# Mutating a minibinder against a polymerase nucleotidyl transferase domain-containing protein

Target sequence: MVQLHKLLGNKKNLHLLTFFLDNPSQEFTYTETQKQTKLSKATLTKWLSFLTKEDLLTLKLIGRNKLYQLQKDSTIVKQLKILISLQKLTFLREIATKHQVEIYLYGSTARGEDNEKSDIDILIIGAITREKIFSLIEKQTKTLKRPIQFQIFTSIEWTKCATADRAFYERVEKDKIKLQ

Starting binder sequence: SRLEREVRRLRRYFEKHGLFHYVNRLELYVKLTEKLKNGGLSEKEQRMFERTRRELNDAVRKFAREVRAAQ

Here is the predicted structure of the unmutated complex.
Amino acid sequence: MVQLHKLLGNKKNLHLLTFFLDNPSQEFTYTETQKQTKLSKATLTKWLSFLTKEDLLTLKLIGRNKLYQLQKDSTIVKQLKILISLQKLTFLREIATKHQVEIYLYGSTARGEDNEKSDIDILIIGAITREKIFSLIEKQTKTLKRPIQFQIFTSIEWTKCATADRAFYERVEKDKIKLQ
Amino acid sequence: SRLEREVRRLRRYFEKHGLFHYVNRLELYVKLTEKLKNGGLSEKEQRMFERTRRELNDAVRKFAREVRAAQ
Repeated sequence: MVQLHKLLGNKKNLHLLTFFLDNPSQEFTYTETQKQTKLSKATLTKWLSFLTKEDLLTLKLIGRNKLYQLQKDSTIVKQLKILISLQKLTFLREIATKHQVEIYLYGSTARGEDNEKSDIDILIIGAITREKIFSLIEKQTKTLKRPIQFQIFTSIEWTKCATADRAFYERVEKDKIKLQ
Repeated sequence: SRLEREVRRLRRYFEKHGLFHYVNRLELYVKLTEKLKNGGLSEKEQRMFERTRRELNDAVRKFAREVRAAQ
């Protein structure tokens, strides 16, 4: 059983873990991982072994090469991906407060099932235009590797969605996360 | 223009029937189409455009008869 303080209590392990969380569909050799993370050999060996033993990484042997990849099916991994996504989206909390709208993350990113090619799905409930949102987020989205897809509803429109477009409404309501 | 008429027809249909997430997709599609004409799209914007086009095409297939009748 992994203890939380061991998983989250070391900056170099968190750096290594975050590298894999940001590259969920990619496999890396030991050497590639070292080059990308710039961790010492001793540190890298220790924490790759730990993360693999805890089933947060998969290890595949092809010839003499070890290939490491994020264990995307792990529930712990999915929660860690959600946490990282929420951290990257904190700028939306300020927008929600300042413009008096509700902002939610939904879709694969809200489930921790996103990859490098997934859009980030955002629901906004309130009186704001798409043009205004684009202008407010333009600088912040440059640091994101994936585009944000906005769905903008008034409160009345969202209420009507519950019957007029039930499949979409239920899918969003099931996994949405309020950004506050 | 022809494009403008198509966009207005789809918007009216979606609004009339409470399909507001498709209205959101149409607004995005129009914005990205205009940006494409005026200077092109970034790689992120191109992926967004392609996803938006795909979702609108799926919506047209799903509502084909009803959308055509709304003319």

All structures and mutation effects described here were computed, not measured by experiment.

## Step 1: F20Q, L28Y, K44E and R51L

In the starting binder, the first reference, F20 packed against target F153, E157 and K160, and L28 against target F134. Binder K44 hydrogen-bonded to the target backbone at T141 and L144, while binder R51 formed salt bridges with target D119 and D121.

Introduced together, F20Q, L28Y, K44E and R51L were a predicted setback for binding. The variant had no reliable docked structure, so the loss could not be traced to any one mutation. All were discarded.

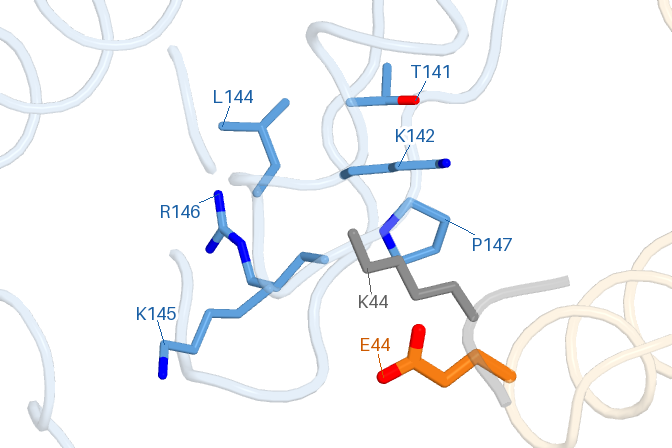
K44E near target T141 and K145–P147, with the variant overlaid on the earlier pose (old side chain gray, new one orange, target residues blue). Each close-up shows one of several predicted models, with close polar atoms joined by dashes; the text counts only contacts that most of the models share.

## Step 2: E27K and K44Q

Binder E27, in helix 2, formed a salt bridge with target R130. Binder K44, in helix 3, lay against target K145 and P147 besides bonding to the nearby backbone.

The predicted interaction between the target and the E27K/K44Q variant suffered, and its placement was uncertain. A lysine facing target R130 may have turned attraction into repulsion, although K44Q could also have contributed. The reference stayed.

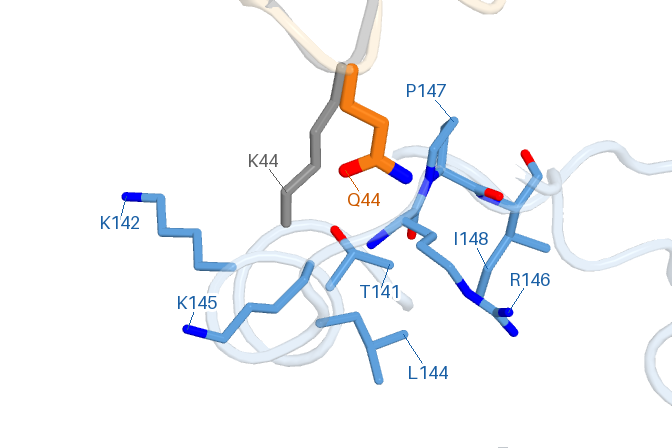
K44Q overlaid on the earlier pose, near target T141, K142 and L144–I148.

## Step 3: E6F and L28Q

Binder E6, in helix 1, had no lasting contact with the target. Binder L28, in helix 2, rested on target F134.

The computed verdict on E6F with L28Q was an improved binder, which became the reference. The new F6 made no lasting contact either, Q28 only grazed target R130, Q149 and F150, and binder R47 lost its hydrogen bond to the target backbone at K145. These contacts did not explain the gain, and neither mutation could be credited alone.

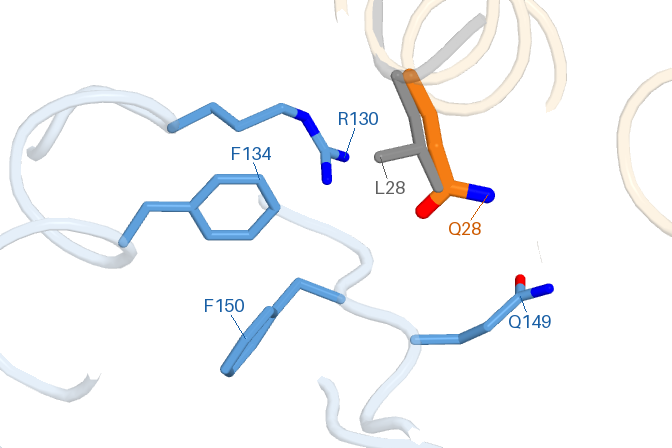
L28Q beside target R130, F134, Q149 and F150.

## Step 4: K31L

Binder K31, roughly one helical turn beyond Q28, packed against target F134.

Once K31L was made, the predicted interaction was greatly strengthened, and the mutation was carried forward. L31 packed against both target F134 and R130. Binder Q28 now packed against and hydrogen-bonded to that arginine, and binder K44 gained a bond to the target backbone at K142. Leucine probably suited the site because it could cover an aromatic ring and the nonpolar stem of an arginine without bringing a positive charge close to it.

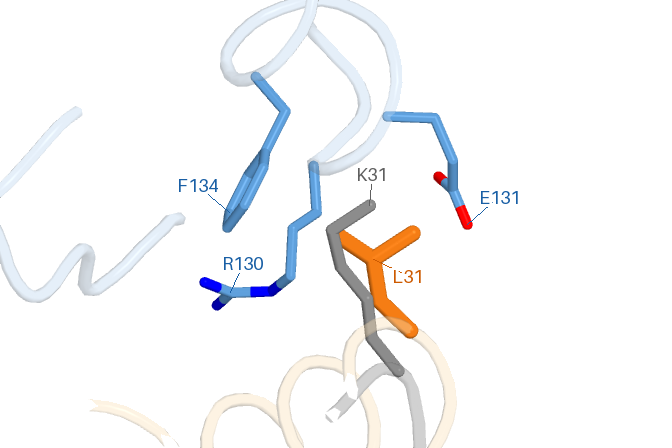
K31L beside target R130, E131 and F134.

## Step 5: R47Y

Binder R47, in helix 3, lay against P147 in a target loop.

In the R47Y variant, the modelled interaction was greatly weakened. The tyrosine only brushed target D119 and P147. Hydrogen bonds also disappeared elsewhere, between binder H21, K44 and M48 and target Q151, K142 and Q149, respectively. A rigid ring may have fitted this spot less well than the long, flexible arginine and shifted the binder. R47 was kept.

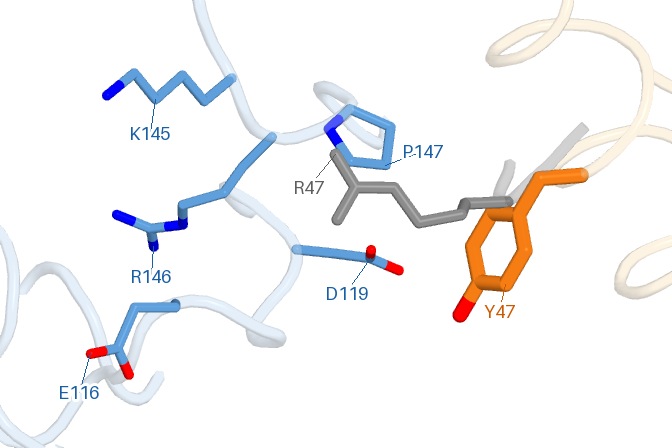
R47Y near target E116, D119 and K145–P147.

## Step 6: H21Y and E27I

Binder H21, in helix 2, hydrogen-bonded to target D165, packed against target F168 and used its backbone to bond to target Q151. Binder E27 by now only skimmed target R130.

With H21Y and E27I in place, predicted binding was far weaker than for the reference, and no dependable pose emerged. The larger tyrosine might have been unable to reproduce the histidine's hydrogen-bond geometry, but its effect could not be separated from that of the isoleucine. Both were dropped.

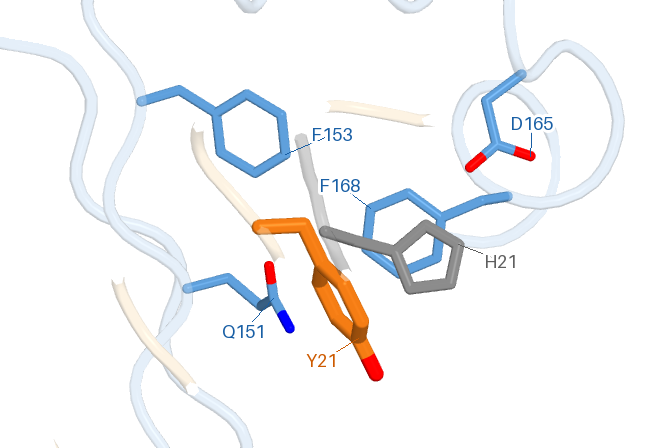
H21Y overlaid on the earlier pose, near target Q151, F153, D165 and F168.

## Step 7: E27V

This step changed only binder E27, with its marginal contact to target R130.

Introduced into this binder, E27V was a large predicted setback, leaving no trustworthy pose. So light a contact did not account for the loss. The negative charge may have mattered near target R130 even without a steady salt bridge, and β-branched residues such as valine and isoleucine are less favorable in helices. The result also suggested that E27I alone might have been enough to cause the loss in step 6. E27 stayed.

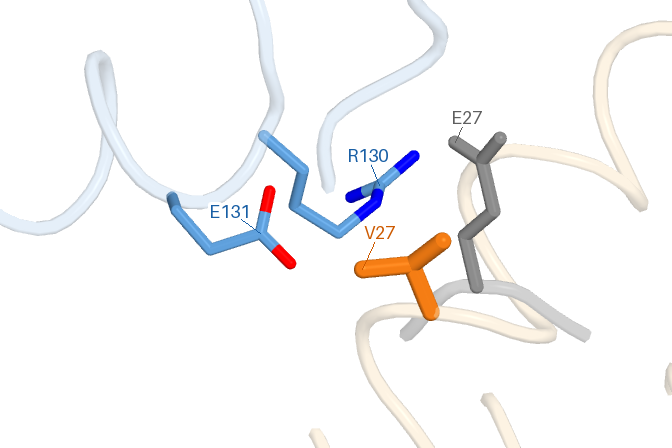
E27V overlaid on the earlier pose, near target R130 and E131.

## Step 8: K44N

Binder K44 hydrogen-bonded to the target backbone at T141, K142 and L144, and packed against target R146 and P147.

The predicted interaction with the K44N variant was essentially unaffected. The shorter asparagine kept the packing and the bond to target T141. Meanwhile, binder K35 and E45 came to rest on target F134, and K35 formed a salt bridge with target E138. These gains may have offset the lost bonds, or those bonds may have contributed little. The reference kept K44.

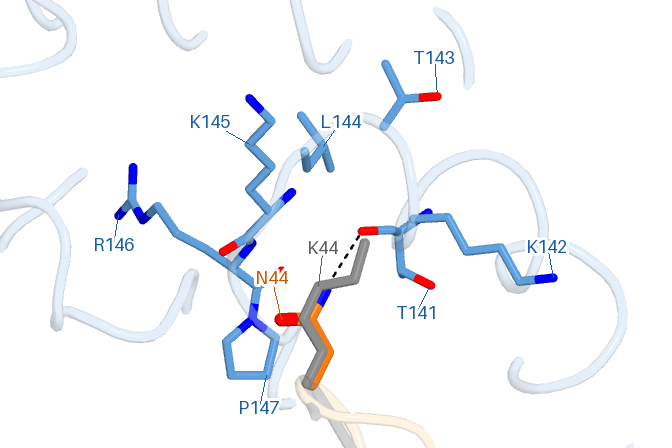
K44N beside the target stretch from T141 to P147.

## Step 9: Q28F

Binder Q28 hydrogen-bonded to target R130 and Q149 and also packed against the arginine.

The computed verdict on Q28F was a severely impaired binder, and it was set aside. The phenylalanine packed against target R130, F134 and Q149, but its ring could not replace the hydrogen bonds. In helix 3, binder R47 lost its packing on target P147, while binder M48 and R51 lost contacts with target Q149. The bulky ring may have pushed that helix away, so that added packing in one place cost contacts in another.

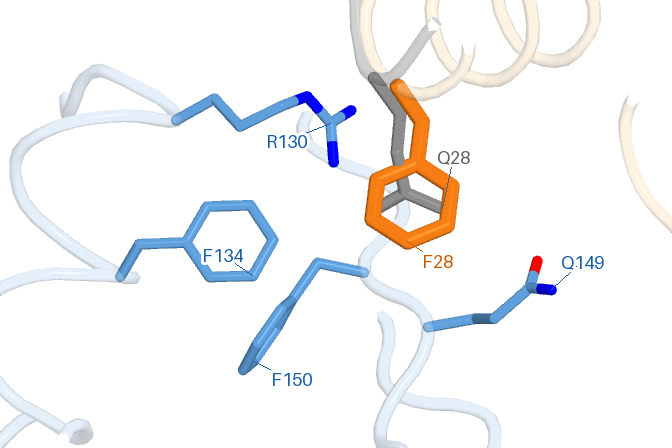
Q28F among target R130, F134, Q149 and F150.

## Step 10: H21N, N24Y, K44N and R51N

Binder N24, in helix 2, hydrogen-bonded to target R130, Q151 and the backbone of I152, and packed against the latter two. Binder H21 engaged target Q151, D165 and F168, binder K44 lay along target T141–P147, and binder R51 paired with target D119 and D121.

Once H21N, N24Y, K44N and R51N were made, the predicted interaction was badly undermined, with no convincing pose. K44N had been tolerated alone, which cast suspicion on the other mutations without singling one out. None was retained.

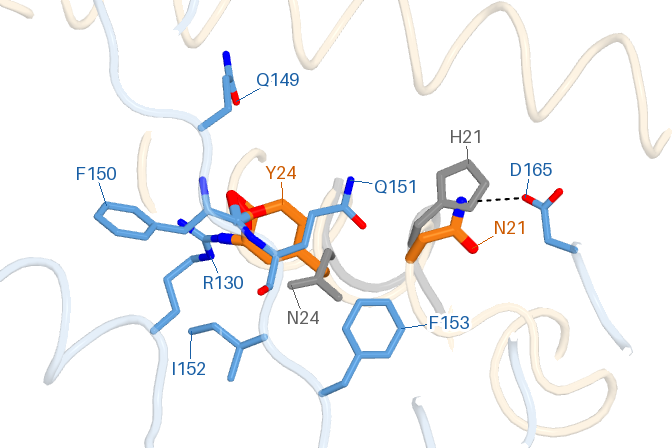
N24Y and H21N near target R130, Q149–F153 and D165.

## Step 11: R47K

Binder R47 still packed against target P147.

In the R47K variant, the modelled interaction was weakened, and the reference stood. The lysine made no persistent contact. Binder K44 lost its bond to target K142, and binder M48 and R51 lost contacts with target Q149. Positive charge alone was apparently not enough. Since tyrosine had also fared worse, the site probably favored arginine's combination of reach and a flat, charged tip.

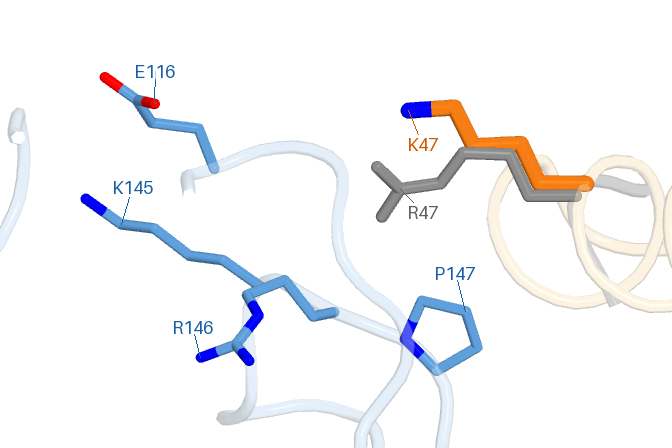
R47K near target E116 and K145–P147.

## Step 12: N24L

Binder N24 sat in a network of hydrogen bonds involving target R130, Q151 and the backbone of I152.

With N24L in place, predicted binding was far weaker than for the reference, and the binder could not be placed reliably. Leucine is close to asparagine in size, but its side chain cannot form hydrogen bonds. It probably left the target's polar groups without a partner, a problem the much larger tyrosine of step 10 may have had through poor fit. N24 was kept.

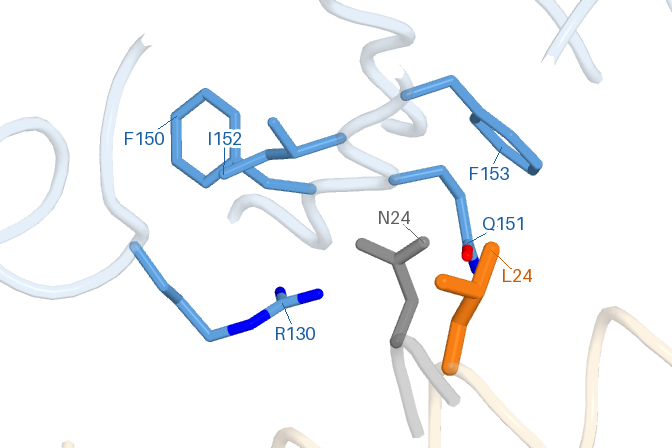
N24L near target R130 and F150–F153.

## Step 13: R51F

Binder R51, in helix 3, formed salt bridges with target D119 and D121 and packed against target D119 and Q149.

Introduced into this binder, R51F was a neutral change for predicted binding. The phenylalanine retained only the packing on target Q149, and binder K44 and M48 lost hydrogen bonds to target K142 and Q149, respectively. The salt bridges thus appeared replaceable, perhaps because charged groups pay for pairing by giving up water. The reference retained R51.

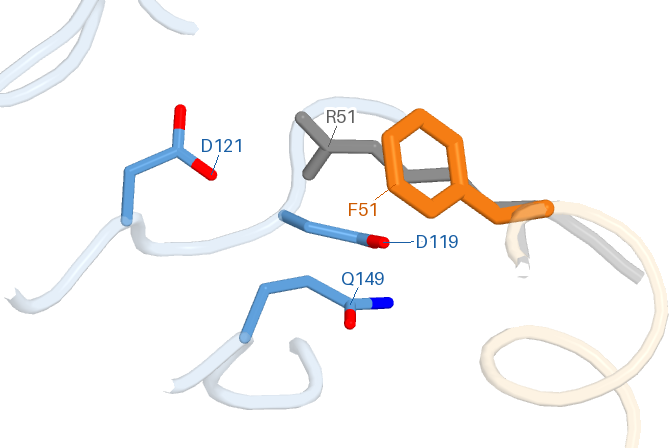
R51F beside target D119, D121 and Q149.

## Step 14: R25Q

Binder R25, in helix 2, made only glancing contact with target F150 and Q151.

The predicted interaction between the target and the R25Q variant benefited, making it the new reference. The glutamine merely brushed target Q151, and the backbones of binder H21 and M48 lost hydrogen bonds to target Q151 and Q149, respectively. The contacts offered no explanation. One possibility was that a long, charged side chain with no good partner had been a burden beside this target strand.

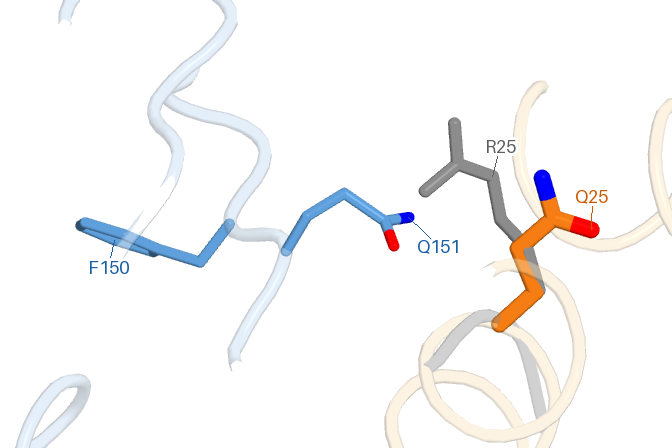
R25Q near target F150 and Q151.

## Step 15: E15K

Binder E15, in helix 1, had no sustained contact with the target.

The computed verdict on E15K was an equivalent binder. The lysine stayed clear of the target too, which probably explained why reversing the charge mattered so little. The mutation was not carried forward.

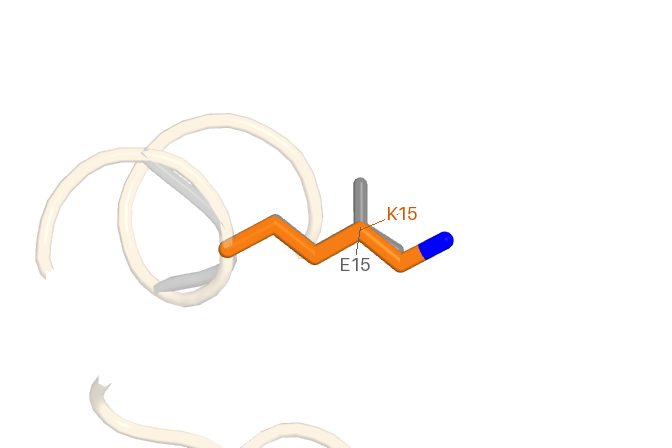
E15K, with no target residue close enough to be drawn.

## Step 16: G18N, E43P, K44E and E45Q

Binder G18, in a loop, grazed target A164. In helix 3, binder E43 and E45 had no regular contacts, while binder K44 bonded to the target backbone at T141 and L144 and packed against target R146 and P147.

Once G18N, E43P, K44E and E45Q were made, the predicted interaction was strengthened, and the variant became the reference. N18 packed against target K160, and P43 stayed out of contact. E44 gave up the backbone bonds but packed along target T141 and K145–P147. Q45 rested on target F134 and hydrogen-bonded to target E138.

Elsewhere, binder E27 regained its salt bridge with target R130 and binder L32 met target F134, although binder L19 and Q28 lost contacts. Removing a negative charge near target E138 may have helped, as may placing proline near the start of a helix, where it is well tolerated. No mutation's share was isolated.

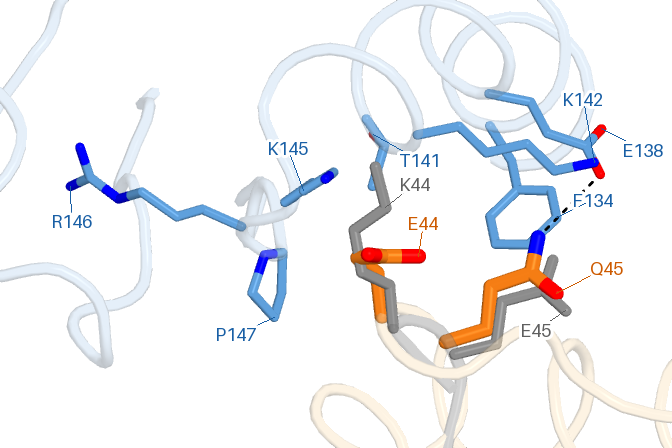
K44E and E45Q near target F134, E138, T141, K142 and K145–P147.

## Step 17: E44R

Binder E44 packed against target T141, K145, R146 and P147.

In the E44R variant, the modelled interaction was preserved. The arginine kept that packing and added a salt bridge with target E138 and hydrogen bonds to target T141 and L144. However, binder K35 lost its own salt bridge to target E138, binder R47 its bond to target K145, and binder M48 its packing on target Q149. Gains and losses may have cancelled, and the reference kept E44.

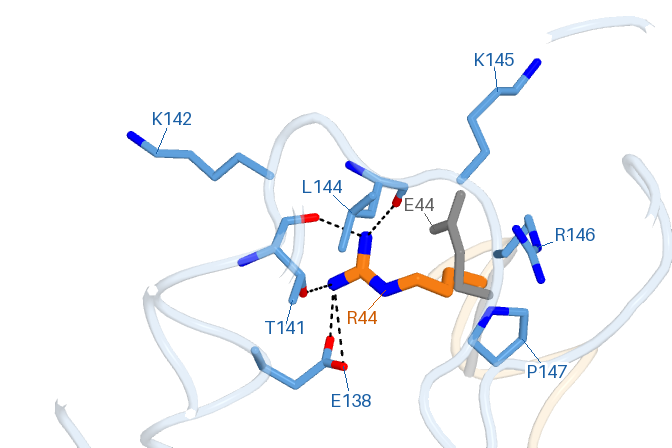
E44R near target E138, T141, K142 and L144–P147.

## The resulting design

The best design came from step 16 and carried E6F, G18N, R25Q, L28Q, K31L, E43P, K44E and E45Q. It was predicted to bind far better than the starting binder, with a confidently modelled interface.

Final binder sequence: SRLERFVRRLRRYFEKHNLFHYVNQLEQYVLLTEKLKNGGLSPEQQRMFERTRRELNDAVRKFAREVRAAQ

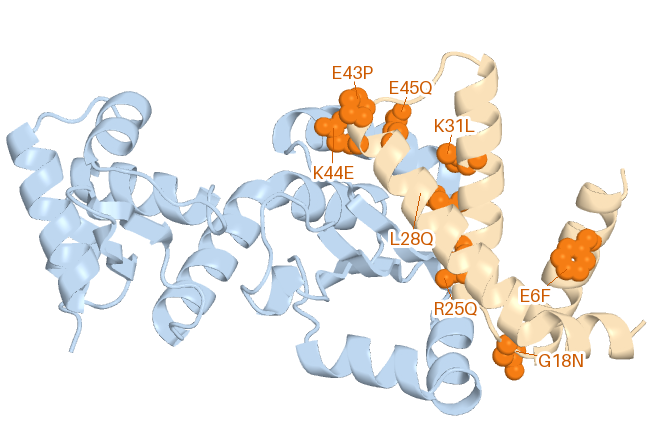
The final complex, with the target pale blue, the binder pale orange and side chains that differ from the start shown as orange spheres.

## What this target wants from a binder

The predictions favored nonpolar cover for target F134, supplied by binder L31, L32 and M48, with leucine at position 31 giving the largest gain from a single mutation. Beside that patch they favored polar partners for target R130: asparagine at binder position 24, which also bonded to the target backbone at I152, glutamate at 27 and glutamine at 28. Neutral glutamine was preferred to arginine at binder position 25.

In helix 3, the predictions favored arginine at binder position 47, which in the final model reached target K117, D119, K145 and P147. Binder positions 44 and 51 were more forgiving, the former accepting side chains of differing charge and the latter phenylalanine. Binder F20 packed on target F153, H21 engaged target D165 and F168, and K35 and Q45 met target E138, but none of these positions was tested alone.

The predictions argued against leucine at binder position 24, valine at 27, phenylalanine at 28, and tyrosine or lysine at 47. On this surface, they rewarded a hydrophobic replacement at position 31 but penalized those that removed the polar partners of target R130.